Substitutions in a nanobody directed at cyanate hydratase

A proline, closing a short hydrophobic loop between two helices, marked the surface examined here. The target was cyanate hydratase from a fungus of the Sordariomyceta, and the binder was a 121-residue nanobody. All structures and outcomes were computed rather than measured, and real binding may differ.

Target sequence: MAQAPRLASLDSSIVDRLPAYSQTLFTAKTQAGLSFEAIAEKLGRSEVAVAAIFYGQATASAEDVEKLSELLAIPKEILAPQLMGFPDRGRAGPMPPVEPLIYRLYEIVQNYGYAYKAILNEKFGDGIMSAICFNTKVEKEIDETGAPWVVITLKGKWCVFPETASRPHVWPFKKLTRSKATVHSFLEGE

Starting nanobody: QVQLVESGGGLVQAGGSLRLSCAASGFILNTPQMWWYRQAPGKEREWVAAINVIIGMPWYADSVKGRFTISRDNAKNTVYLQMNSLKPEDTAVYYCNVRVVKGKASIEEYWGQGTQVTVSA

This is the structural model for those sequences.
Amino acid sequence: MAQAPRLASLDSSIVDRLPAYSQTLFTAKTQAGLSFEAIAEKLGRSEVAVAAIFYGQATASAEDVEKLSELLAIPKEILAPQLMGFPDRGRAGPMPPVEPLIYRLYEIVQNYGYAYKAILNEKFGDGIMSAICFNTKVEKEIDETGAPWVVITLKGKWCVFPETASRPHVWPFKKLTRSKATVHSFLEGE
Amino acid sequence: QVQLVESGGGLVQAGGSLRLSCAASGFILNTPQMWWYRQAPGKEREWVAAINVIIGMPWYADSVKGRFTISRDNAKNTVYLQMNSLKPEDTAVYYCNVRVVKGKASIEEYWGQGTQVTVSA
């Protein structure tokens, strides 16, 4: 009566845009009966980080390759040169995405991106949230009626836009002199 | 009690052929993966070939590709390494290796005793 685990498989619609090793990794994952959660726990990585390696969007460390080799039963000598290189991240395909689940993630940005931007600018100033110094996770919540809810957490470091072309936002307001760098800001103390 | 026994090693002249066997016994588990490694004196053990019958892929190290062929006889629970066009550099003790999954993400590894292959000039 127990059901087999439902495991993500590689969608045929994207296969041609992925490195060949993506097929190998997904096939081995299916044969091992491992979820991304199980693999992530063993690697000490997030689920999304592991999935990104499978999709050719992230690099694996030597330690990641050792553990993947054990879990997936693929020789590390096959994995290392493929996973430790520099990924070709230009394979994303056309925008907007047509896959319905992915389209809804895009639609969130379409509908609320400028609201997010306005609030982020008020809280942090002129800059961006890093997608490199970045963590994300996907969780499931069940409400009182038994209905499932998706929770996606995005946590990225705030990066100020480069100052190479702009001045600091702080101005010395009390006086201006030839040695203006020497004393100014410091009159305010802040 | 998993046991692996390699056989088929010996002395052969360069350009010759040998066929190694690795017979597995005591297996109760579904084990799709068998591996060959080799170790020359004073060198580290190096991977040679692997086969996974479920994935349908044999894999070979670059140094043996095109010369060695790995195969499996499911009825005998035996893996073979056909070694053709042997070179003196192929001289080593050859080991088979099996990895057995014990529960989720838990893997045990077993090694045979090894069989000596010596390739003379």

Residues were numbered sequentially along each chain, without an antibody scheme. Each mutant was compared with its parent, the best design so far, and replaced it only if superior.

The mutant W35Y+M57Y+I107M, altered in all three binding loops (CDRs), was predicted to be deleterious. Neither it nor the starting nanobody could be placed reliably on the target, so no contacts explained the difference.

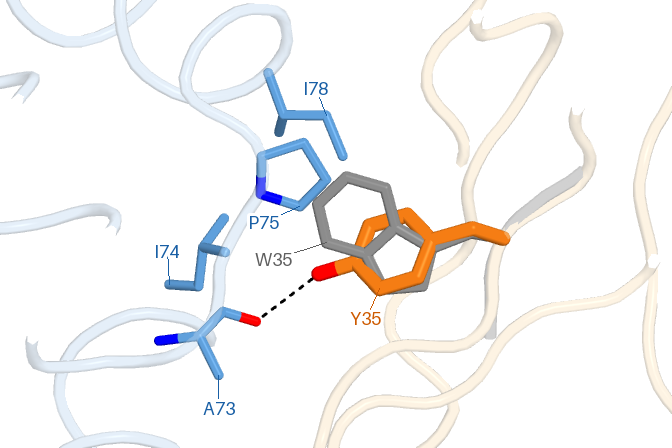
W35Y near target A73, I74, P75 and I78, with the old binder superposed on the new pose (old side chain gray, new orange, target blue). In every panel, a dashed line is a polar contact in that particular model; some don't hold up in repeat predictions, and the text doesn't count them.

I54V+R99W+I107P was inferior by the score. Its placement was also uncertain, leaving the cause unknown, and the starting nanobody remained the parent.

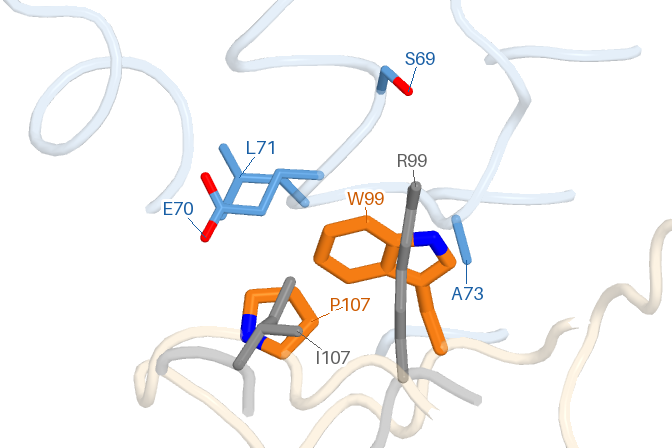
R99W and I107P with target S69, E70, L71 and A73.

M57E+I107V was predicted to strengthen binding and became the parent. A defined complex emerged, with V107 in CDR3 against target E70 and E57 in CDR2 making no consistent contact. The smaller valine may have fitted that helix better, but neither substitution was tested alone.

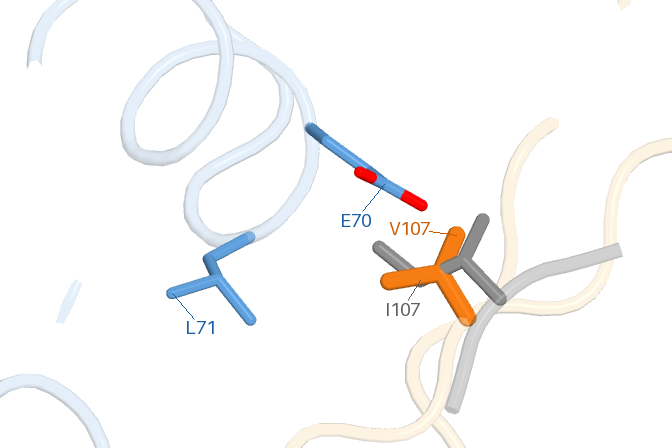
I107V with target E70 and L71.

W35F+I54L was predicted to bind much more weakly. In the parent, W35 in CDR1 lay across target loop residues A73, I74 and P75, while I54 in CDR2 met target Q31. The mutant had no dependable orientation, suggesting that the broad indole ring, the shape of isoleucine, or both mattered.

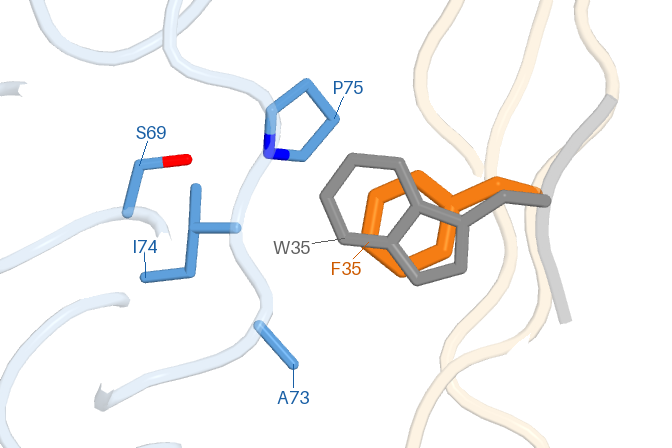
W35F with target S69, A73, I74 and P75.

P32G+I54V was predicted to weaken binding. Both original residues rested against target Q31, and the mutant's position became uncertain. Glycine may have loosened CDR1, while valine offered less packing surface.

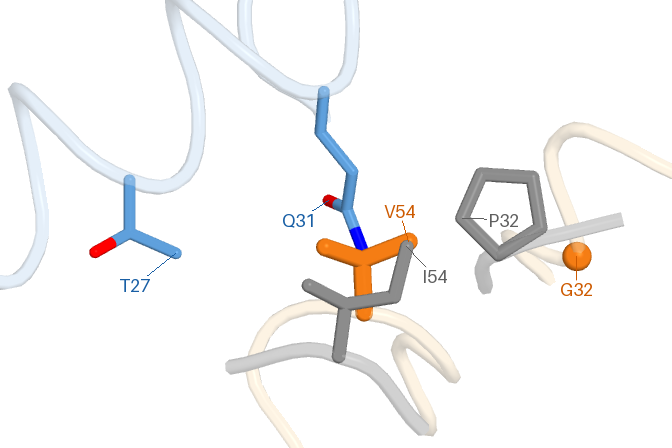
P32G and I54V with target T27 and Q31.

A105I, in CDR3, was far inferior by the score. The alanine had only grazed target L34, A38, K42 and L71. Although a larger hydrophobic side chain can fill such a gap, no reliable complex resulted in this parent, and the contacts did not reveal why.

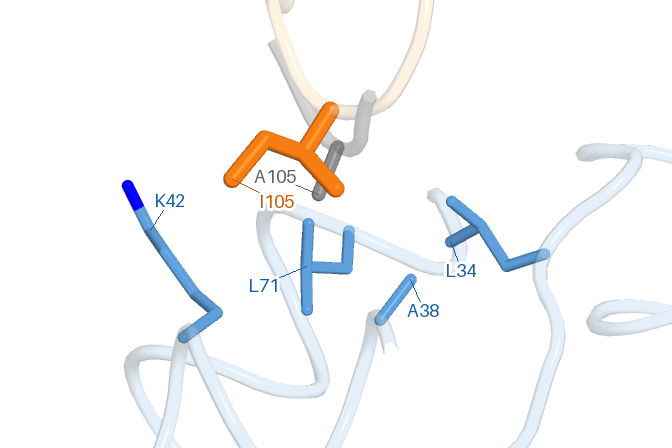
A105I with target L34, A38, K42 and L71.

Q33G, in CDR1, was predicted to be neutral and was not retained. Glutamine had touched target A73 and hydrogen-bonded to its backbone, whereas glycine made no lasting contact. In possible compensation, binder N52 moved its hydrogen bond from target Q31 to the A73 backbone, and binder I55 reached target I74.

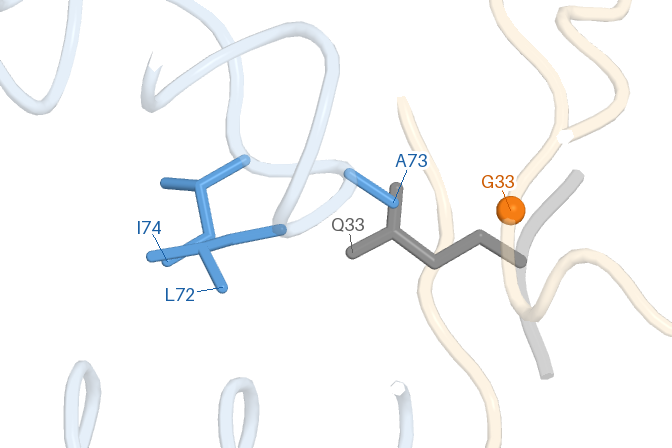
Q33G with target L72, A73 and I74.

A105E+V107E was predicted to be strongly deleterious. Binder A105 had lain near target L34 and L71, and V107 against target E70, but the mutant lacked a defined binding mode. Carboxylates were probably ill suited to a patch combining leucines with acidic residues.

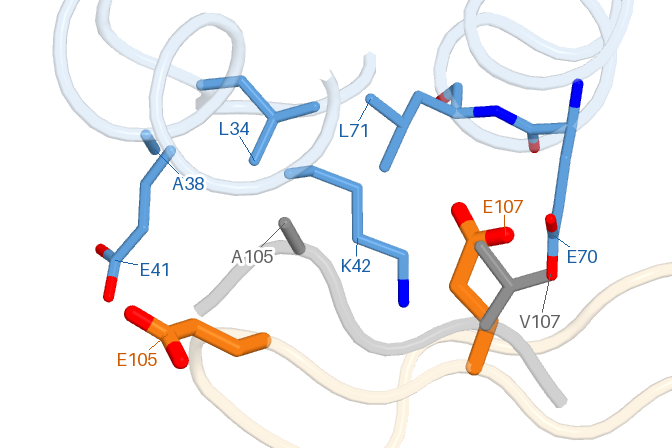
A105E+V107E superposed on the parent's pose, with target L34, A38, E41, K42, E70 and L71.

Much weaker binding was predicted for P32V+I54S+I55P. Binder P32 and I54 had contacted target Q31, and I55 target T27 and A28. The mutant could not be placed with confidence, perhaps because serine removed hydrophobic surface or proline distorted CDR2.

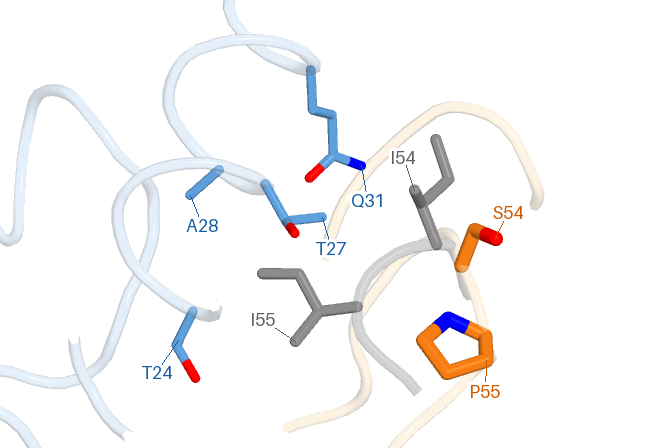
I54S and I55P superposed on the parent's pose, with target T24, T27, A28 and Q31.

By the score, P32L+W59F was far inferior. W59 in CDR2 had covered target I74, P75 and I78, and P32 had adjoined target Q31. No convincing arrangement remained. The smaller ring may have covered the hydrophobic patch poorly, although the leucine could also have been responsible.

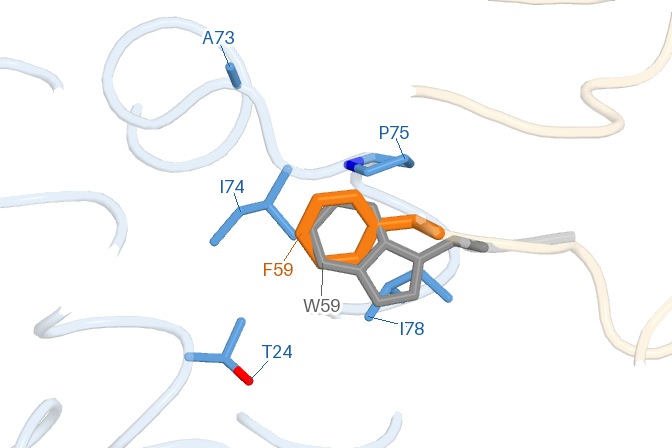
W59F with target T24, A73, I74, P75 and I78.

I55W+V107I was predicted to weaken binding greatly. It enlarged side chains already in contact, I55 with target T27 and A28 and V107 with target E70. Crowding at either position might explain why the complex became ill defined.

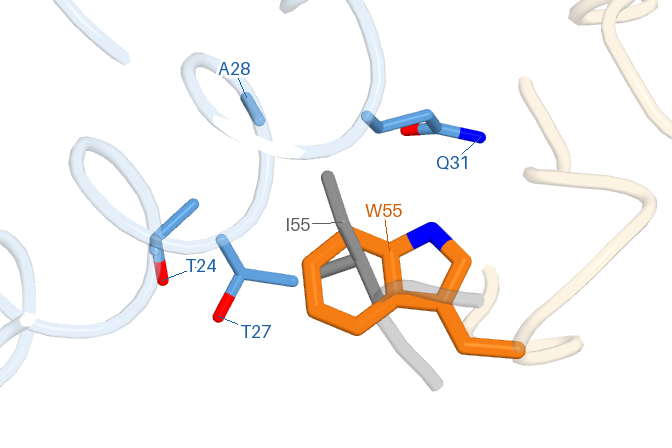
I55W superposed on the parent's pose, with target T24, T27, A28 and Q31.

R99Y, in CDR3, was predicted to be highly deleterious. The arginine had merely brushed target S69 and E70, yet the mutant had no reliable placement. A flexible, positive side chain near that glutamate may have mattered more than the light contact implied.

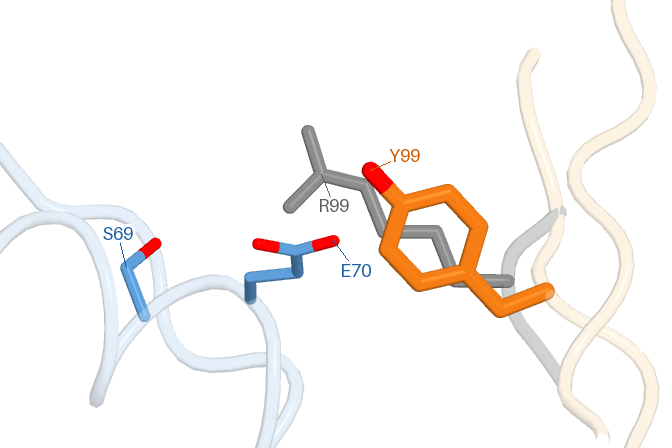
R99Y superposed on the parent's pose, with target S69 and E70.

The CDR2 mutant N52Q+I55V was predicted to bind far more weakly. N52 had hydrogen-bonded to target Q31, and I55 had leaned on target T27 and A28. A longer amide or reduced packing could have accounted for the mutant's uncertain orientation.

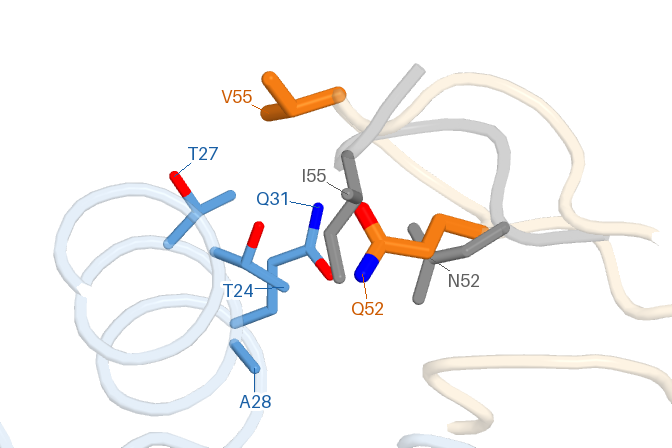
N52Q and I55V with target T24, T27, A28 and Q31.

Q33G+V101R+A105I was superior by the score and became the parent. Binder V101 had contacted target A32 and L71, whereas arginine hydrogen-bonded to the A32 backbone and lay against target L34. Unlike the small alanine, I105 settled against target A38, E41, K42 and L71, with its backbone hydrogen-bonded to K42. G33 only skimmed target A73, while binder N52 exchanged its bond to target Q31 for bonds to the L72 and A73 backbone. Binder R99 gained a hydrogen bond to target S69, and binder P32 left target Q31.

Alone, Q33G had been predicted to be neutral and A105I strongly deleterious. The arginine, possibly with the glycine, may therefore have allowed the isoleucine to fit, but V101R was never isolated.

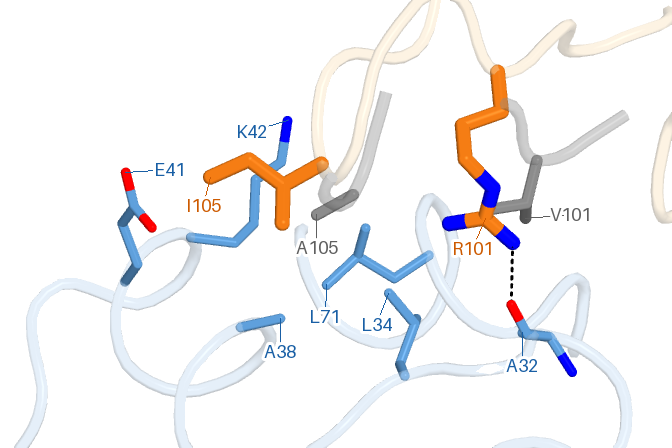
V101R and A105I with target A32, L34, A38, E41, K42 and L71.

The P32I mutant was predicted to bind more tightly and was carried forward. Proline and isoleucine both contacted target A73, so the benefit may have come from adjustments elsewhere. Binder N52 gained packing against target A73, and binder I54 against target A32. Binder R101 moved its hydrogen bond from the backbone of target A32 to that of L71, while binder R99 and I105 lost theirs to target S69 and K42.

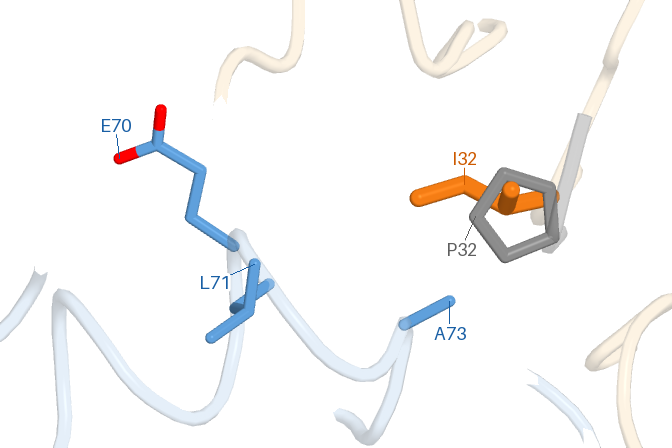
P32I with target E70, L71 and A73.

K104E, in CDR3, was predicted to be neutral, and the parent was kept. Lysine and glutamate both rested on target A38, suggesting that charge mattered little here.

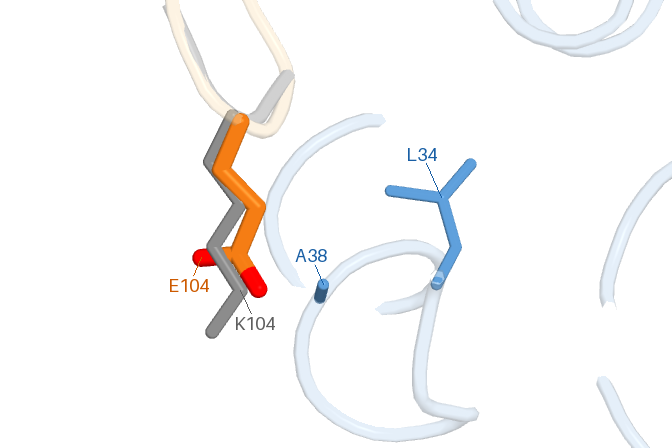
K104E with target L34 and A38.

The best design overall carried P32I+Q33G+M57E+V101R+A105I+I107V. It was far superior to the start by the score, and its interface was predicted with confidence.

Final nanobody: QVQLVESGGGLVQAGGSLRLSCAASGFILNTIGMWWYRQAPGKEREWVAAINVIIGEPWYADSVKGRFTISRDNAKNTVYLQMNSLKPEDTAVYYCNVRVRKGKISVEEYWGQGTQVTVSA

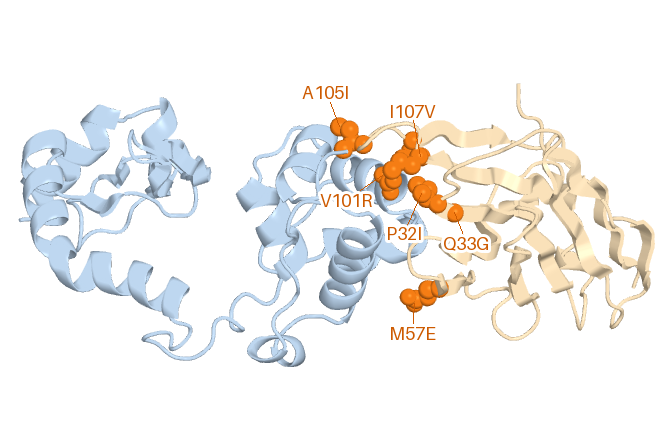
The final complex, with the target pale blue, the binder pale orange and side chains differing from the start as orange spheres.

The predictions favored broad aromatic cover around target P75, supplied by binder W35, W59 and framework W47, with the small A50 alongside. They also favored isoleucines at binder positions 54 and 55 against the helix bearing target Q31, and at position 32 against target A73. In CDR3, V107 lay against target E70 and I105 between target K42 and L71, the isoleucine being favored only in the company of G33 and R101. Binder N52 and R101 provided hydrogen bonds to the target backbone from L71 to A73, while binder position 104 accepted either charge.

The predictions disfavored tyrosine in place of binder R99. Less certainly, because these substitutions came in combinations, they argued against shrinking W35 or W59, lengthening N52, reshaping I54 or I55, and placing acidic side chains at binder positions 105 and 107.